# Nanobody substitutions at a helical site on L-dopachrome isomerase

This site on L-dopachrome isomerase from flowering plants (Mesangiospermae) poses a mixed chemical problem. Its helices present lysines and glutamates beside aliphatic side chains, so a binder must cover nonpolar surface without leaving charged groups stripped of water and unpaired.

Target sequence: MPTLNLFTNIPVDAVTCSDILKDATKAVAKIIGKPESYVMILLNSGVPIAFAGTEEPAAYGELISIGGLGAGVNGKLSETIAEILQIKLSIDSSRFYIKFYDSPRPFFGFNGSTF

Starting nanobody (VHH) sequence: QVQLVESGGGLVQPGGSLRLSCAASGFEGLPYDMYNTGWFRQAPGQGLEAVAAISGILGNAYYADSVKGRFTISRDNSKNTLYLQMNSLRAEDTAVYYCAAASEGRRLDPRSYDYWGQGTLVTVSS

Structure prediction before any mutation:
Amino acid sequence: MPTLNLFTNIPVDAVTCSDILKDATKAVAKIIGKPESYVMILLNSGVPIAFAGTEEPAAYGELISIGGLGAGVNGKLSETIAEILQIKLSIDSSRFYIKFYDSPRPFFGFNGSTF
Amino acid sequence: QVQLVESGGGLVQPGGSLRLSCAASGFEGLPYDMYNTGWFRQAPGQGLEAVAAISGILGNAYYADSVKGRFTISRDNSKNTLYLQMNSLRAEDTAVYYCAAASEGRRLDPRSYDYWGQGTLVTVSS
């Protein structure tokens, strides 16, 4: 159920995309403490982004989870996702925003039902 | 309590090698492999300088420009031990070397680190 939705103005080839999806899956599962089988990662590349008045490389993320979020966990998620983006896409961490959302079970659908 | 203990310092000739170790213990709540861990150094009369670090979770290595190609940082998570292999040592590498750990933050910024060892002296001299 942890869902990370990433947007960046950097074009991303298929190999790099696959690497980001794998790294993010493992990191999110480990930090939140949930099975990888419930983790979803979306990477939206080549999306127009302006930050601080420039279109220099940037990214935005949203992470939704049914529990498992909090100040310490969120800090580690922010740091680790920023590290992935820096290493794989050369996006500076100062040009990356991420928002965290806690979802009640009835507001998260899966397999034709809710959690 | 988190404790970090360095070892392996000593006197070495220019061009020589040393391997530093940092044994870590006392972690509460978070496993060792989730911590950023690194080496920092301080020469006499100088400020604290980053040498190398390994990120938590992803395990990526980061190096100060002054040591790239000569030093290699590594970590054995099964032994909770951080290593620094120092090759091609130079006189300017003479310093007290500190092991450090943090749950999060910038890898090569000493201000981001919460836990520090006592240091081990490395002297590079003829």

All structures and binding effects described here are computed, not measured. Numbering is sequential along each chain and follows no antibody scheme. Each variant is made from and compared with the current lead, initially the starting nanobody.

## 1. G105K

Binder G105, in CDR3, hydrogen bonds through its backbone to target E79. Predicted binding with G105K worsens sharply. The variant cannot be placed reliably on the target, so its contacts are unknown. Although lysine could complement the glutamate, this position may need glycine's small size or backbone freedom.

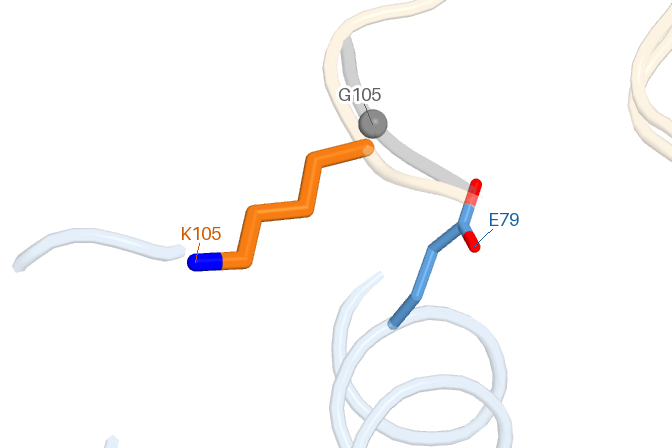
G105K beside target E79, with the old side chain in gray, the new one in orange and the target in blue. Dashes in these pictures mark polar contacts in a single prediction; the discussion ignores those that don't recur across predictions.

## 2. L58R and Y62R

In CDR2, binder L58 rests against target T80, E83 and I84, while binder Y62 touches and hydrogen bonds to E83. The L58R/Y62R variant is predicted to underperform the current lead by a wide margin. No dependable binding geometry emerges. Arginines may be poor replacements for side chains that supply nonpolar surface, although the two effects cannot be separated.

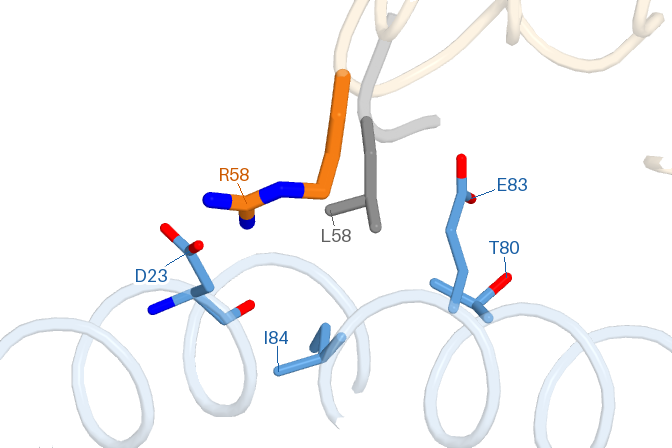
L58R, overlaid on the earlier design's pose, with target D23, T80, E83 and I84.

## 3. N36R

Binder N36, in CDR1, hydrogen bonds to target E79. Following N36R, computed affinity decreases steeply relative to the current lead. The arrangement of the complex is uncertain. Arginine is probably too long for a space suited to a short amide, whatever its attraction to the glutamate.

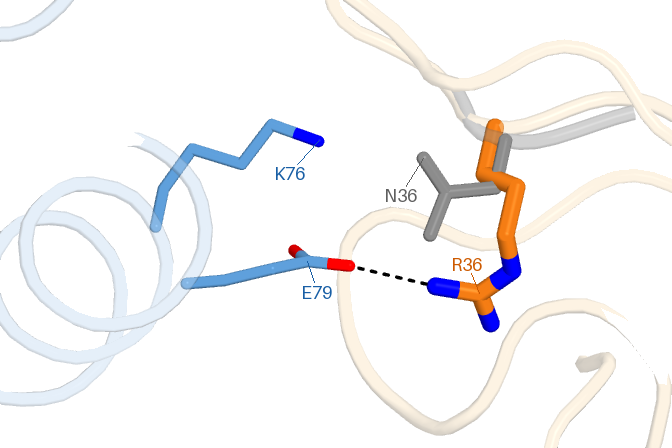
N36R with target K76 and E79.

## 4. S55N and R107L

Binder S55, in CDR2, hydrogen bonds to target E83. Binder R107, in CDR3, lies against that glutamate and forms a salt bridge with target E79. With S55N and R107L, the modelled interaction is severely undermined, and no new contacts can be assigned. Leucine offers the carboxylates no polar partner, and asparagine may not reproduce serine's bonding geometry. Either could be responsible.

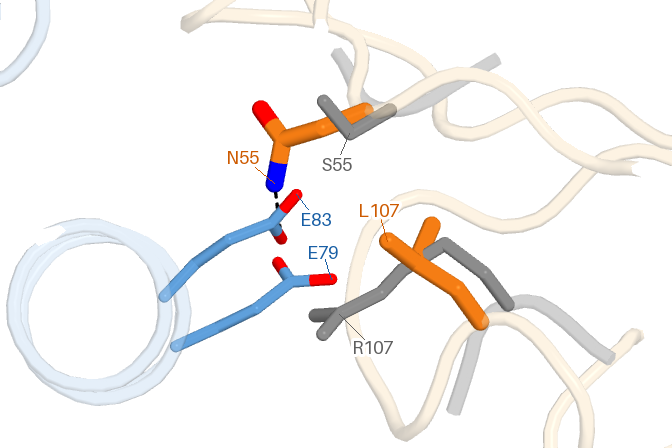
S55N and R107L with target E79 and E83.

## 5. N36Y and S55F

Aromatic rings replace binder N36 and S55, which hydrogen bond to target E79 and E83, respectively. The predictions make this pair a heavy loser for binding. The variant has no well-defined position on the target, plausibly because bulky rings crowd sites occupied by small polar groups.

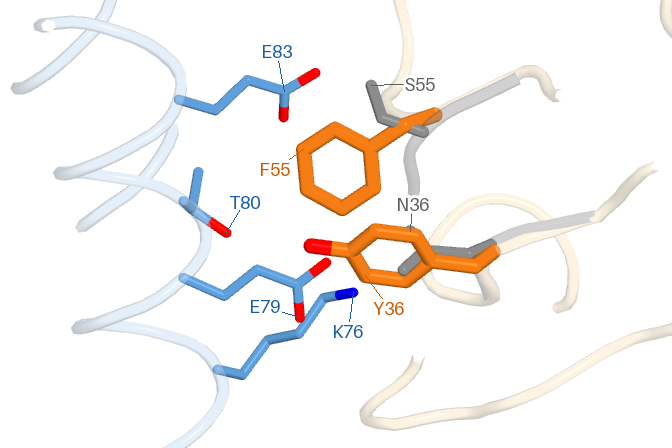
N36Y and S55F, overlaid on the earlier design's pose, with target K76, E79, T80 and E83.

## 6. N36K and S55R

The same binder residues, N36 facing target E79 and S55 facing target E83, now become cationic. Predicted binding with N36K and S55R worsens greatly. No trustworthy structure supports any new salt bridge. Complementary charge seems insufficient where long side chains replace short ones.

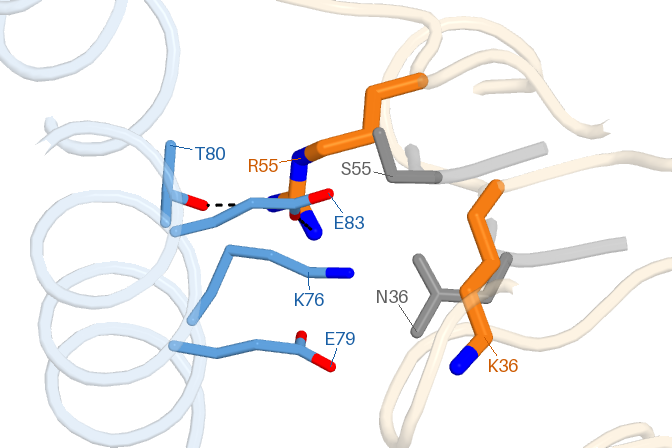
N36K and S55R with target K76, E79, T80 and E83.

## 7. E104K and G105K

Binder E104, in CDR3, touches target G75 and sits near the like charge of target E79, the backbone partner of binder G105. The E104K/G105K variant is predicted to fall far short of the current lead. Its contacts are unresolved. Because G105K alone is already very damaging, the result says little about lysine at position 104.

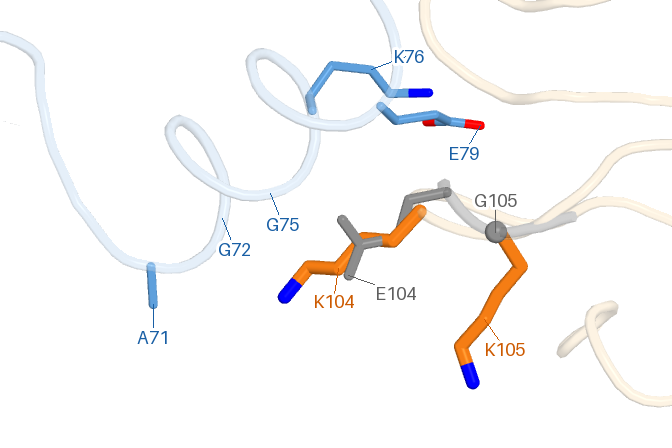
E104K and G105K with target A71, G72, G75, K76 and E79.

## 8. Y62A

Y62A removes the binder ring and hydroxyl that lie against target E83 and hydrogen bond to it. Relative to the current lead, expected affinity decreases sharply. The variant adopts no reliable binding mode. Since alanine adds neither bulk nor charge, tyrosine probably provides real support, through its ring, its hydroxyl or both.

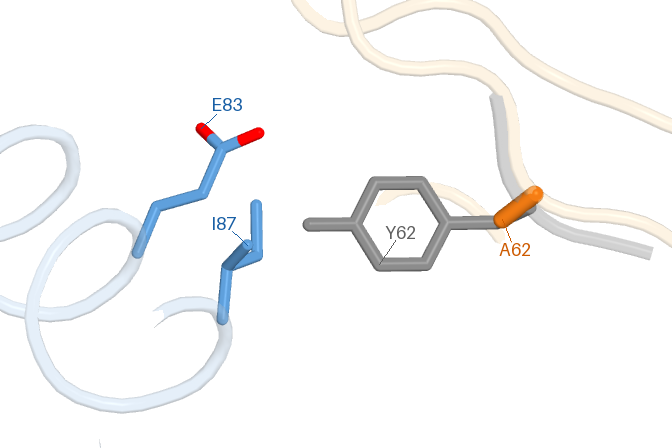
Y62A with target E83 and I87.

## 9. E104H and R107Y

Binder E104 contacts target G75 close to the negative charge of E79, while binder R107 pairs with E79 and touches E83. With E104H and R107Y, the predicted interaction is reinforced, and this variant becomes the current lead.

Binder H104 lies against target G75 and K76. Binder Y107 covers both target E79 and E83 and hydrogen bonds to each. Relief of charge repulsion and the tyrosine's contacts may together outweigh the lost salt bridge, but neither substitution can be credited alone.

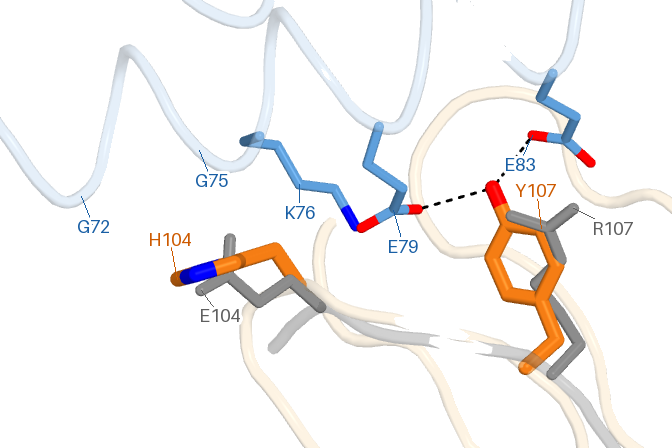
E104H and R107Y with target G72, G75, K76, E79 and E83.

## 10. N36W and I57D

In the current lead, binder N36 hydrogen bonds to target K76 and E79. Binder I57, in CDR2, nestles among target A27, K30, I31, K76 and T80. N36W with I57D rates as a decisive loser for computed binding. No credible complex results. Tryptophan may overfill a polar site, and aspartate would be costly to bury against largely nonpolar surface.

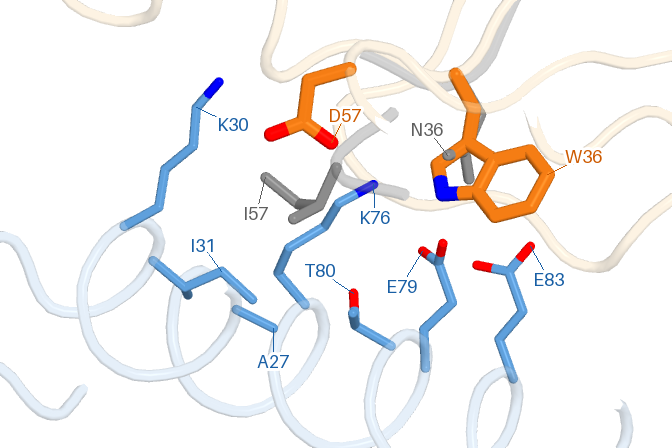
N36W and I57D, overlaid on the earlier design's pose, with target residues including A27, I31, K76 and E79.

## 11. N36H

N36H puts an imidazole in place of the binder amide that links target K76 and E79. Modelled binding worsens drastically, and the new contacts cannot be established. Histidine can also donate and accept hydrogen bonds, so the loss suggests that asparagine's size and geometry matter as well as its polarity.

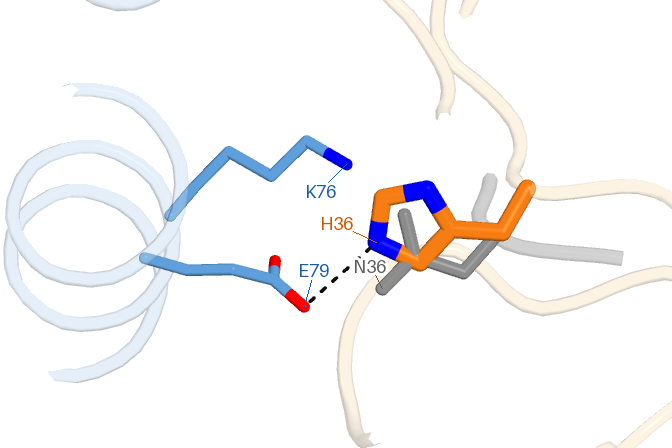
N36H with target K76 and E79.

## 12. N60G and H104E

Binder N60, in CDR2, hydrogen bonds to target E83 and touches I87, while binder H104 meets target G75 and K76. The N60G/H104E variant is predicted to underperform the current lead.

Binder G60 only grazes target E83. The restored E104 contacts target G75 and hydrogen bonds to the backbone of K76, while binder I57 loses its contact with K76. The missing amide, the return of negative charge near target E79, or both could explain the decline.

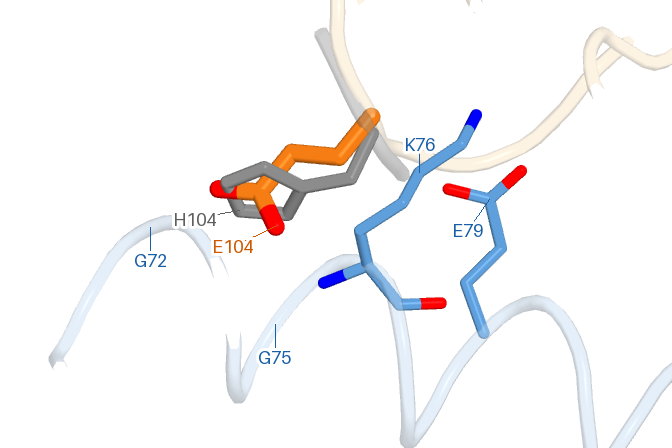
H104E with target G72, G75, K76 and E79.

## 13. G56H and H104K

Binder G56, in CDR2, makes marginal contact with target K76, and binder H104 rests on target G75 and K76. Following G56H and H104K, computed affinity drops far below that of the current lead. The binder's placement is indeterminate. Histidine may crowd the CDR2 loop, or the new lysine may be repelled by target K76.

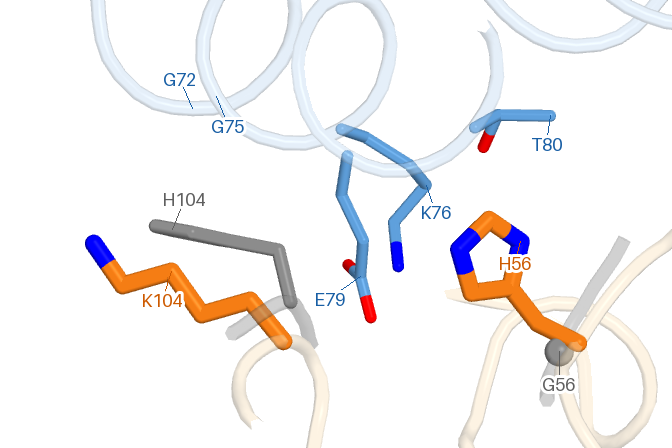
G56H and H104K with target G72, G75, K76, E79 and T80.

## 14. N36K and I57Y

Binder N36 bonds to target K76 and E79, and binder I57 occupies the patch around target A27, I31 and T80. With N36K and I57Y, the predicted interaction is badly undermined. The structure is too uncertain to interpret. The loss matches the other enlargements of position 36, leaving the tyrosine's own effect unknown.

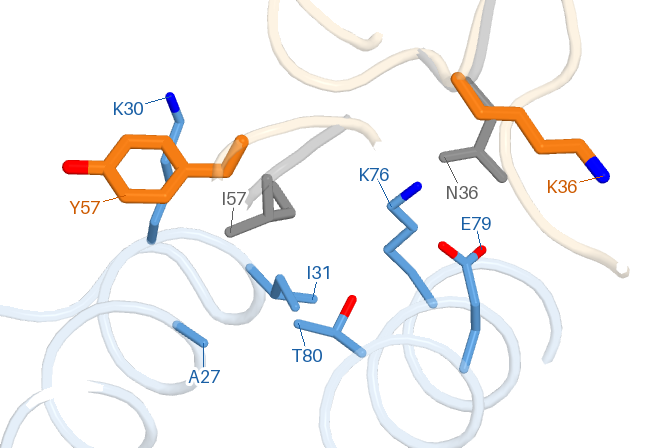
N36K and I57Y, overlaid on the earlier design's pose, with target A27, K30, I31, K76, E79 and T80.

## 15. L58M and G105Y

Binder L58 contacts target T80, E83 and I84, and the backbone of binder G105 bonds to target E79. L58M with G105Y is a major loser for predicted binding. No contacts can be read with confidence. Methionine is the more conservative change, and G105K suggests little room for a large side chain at 105, so tyrosine is the likelier cause, though it is not isolated.

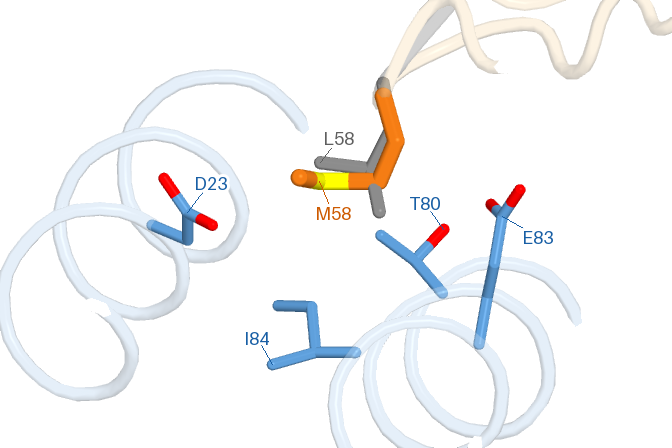
L58M with target D23, T80, E83 and I84.

## 16. T37M and I57V

Binder T37, in CDR1, has no persistent target contact, whereas binder I57 touches target A27, K30, I31, K76 and T80. Predicted binding with T37M and I57V improves, and both are carried into the current lead.

Binder V57 keeps target A27, I31 and T80 but gives up the lysines, and M37 likewise makes no lasting contact with the target. The contacts do not explain the gain. A better fit of valine or an internal effect of methionine is possible.

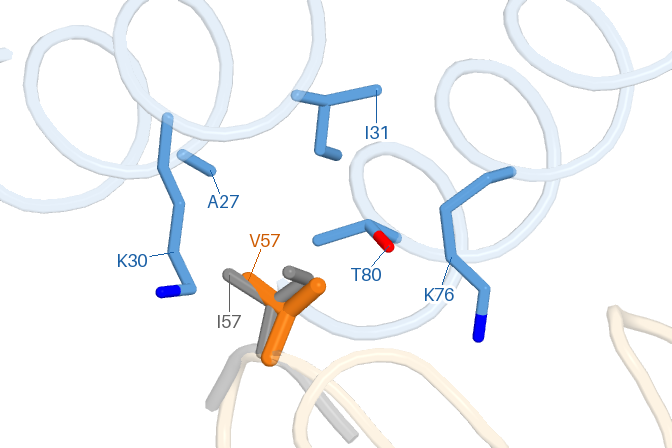
I57V with target A27, K30, I31, K76 and T80.

## 17. L30F

Binder L30, in CDR1, leans on target K76 in the current lead. Following L30F, computed affinity increases, and the substitution is retained. Binder F30 keeps the K76 contact and also reaches target V73. The larger ring probably helps by covering more nonpolar surface.

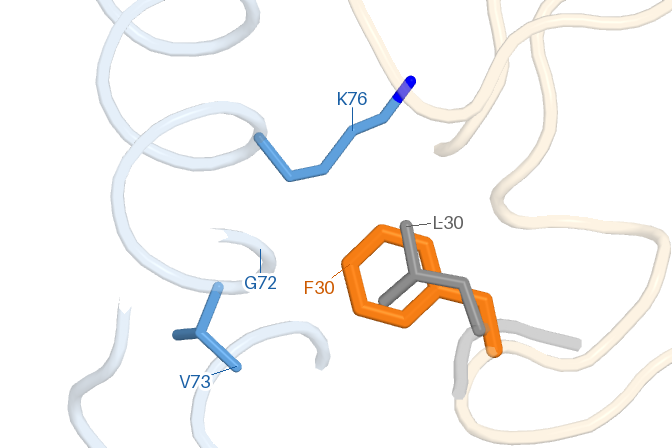
L30F with target G72, V73 and K76.

## 18. F30L and S55T

Binder F30 contacts target V73 and K76, and binder S55 hydrogen bonds to target E83. With F30L and S55T, the modelled interaction is strongly undermined.

Binder L30 has no stable target contact. Binder T55 keeps the hydrogen bond, and both it and Y62 now press against target E83, but binder Y107 loses its hydrogen bond to target E79. Reversing L30F probably accounts for part of the loss. Its size suggests that threonine's extra methyl group also disturbs the network around the glutamates.

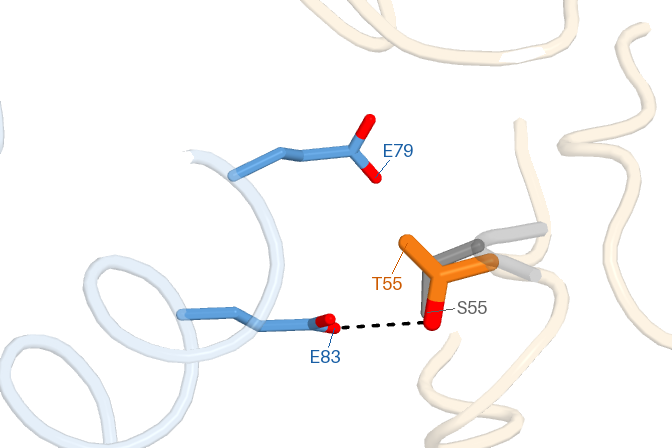
S55T with target E79 and E83.

## What the predictions favor

The best design is variant 17, which carries L30F, T37M, I57V, E104H and R107Y. Its interface is modelled with confidence, and its predicted binding is far better than that of the starting nanobody.

Final sequence: QVQLVESGGGLVQPGGSLRLSCAASGFEGFPYDMYNMGWFRQAPGQGLEAVAAISGVLGNAYYADSVKGRFTISRDNSKNTLYLQMNSLRAEDTAVYYCAAASHGRYLDPRSYDYWGQGTLVTVSS

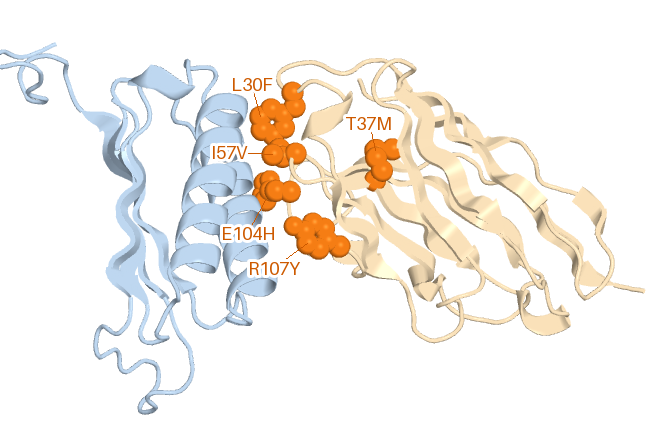
The final complex, with the target in pale blue, the binder in pale orange and side chains that differ from the start as orange spheres.

The predictions favor neutral hydrogen-bonding groups around target E79 and E83. Binder N36 and the G105 backbone engage E79, binder S55, N60 and Y62 engage E83, and Y107 spans both. Single substitutions support keeping asparagine at 36, tyrosine at 62 and glycine at 105. The case for serine at 55, asparagine at 60, histidine at 104 and tyrosine at 107 rests on paired changes.

Around this polar center, the favored side chains are nonpolar: an aromatic ring at binder position 30 against target V73 and K76, a compact branched residue at 57 against A27, I31 and T80, and leucine at 58 against T80 and I84. Binder D33 forms a salt bridge with target K30, and binder M34 covers target K30 and I31, but neither is varied.

The predictions disfavor enlarging binder positions 36 and 105, and probably 55, or truncating Y62. They also give no support to adding positive charge merely because glutamates are close, since every variant that introduces lysine or arginine is predicted to bind far more weakly. At this site, side-chain size and hydrogen-bond geometry appear to matter more than opposite charge.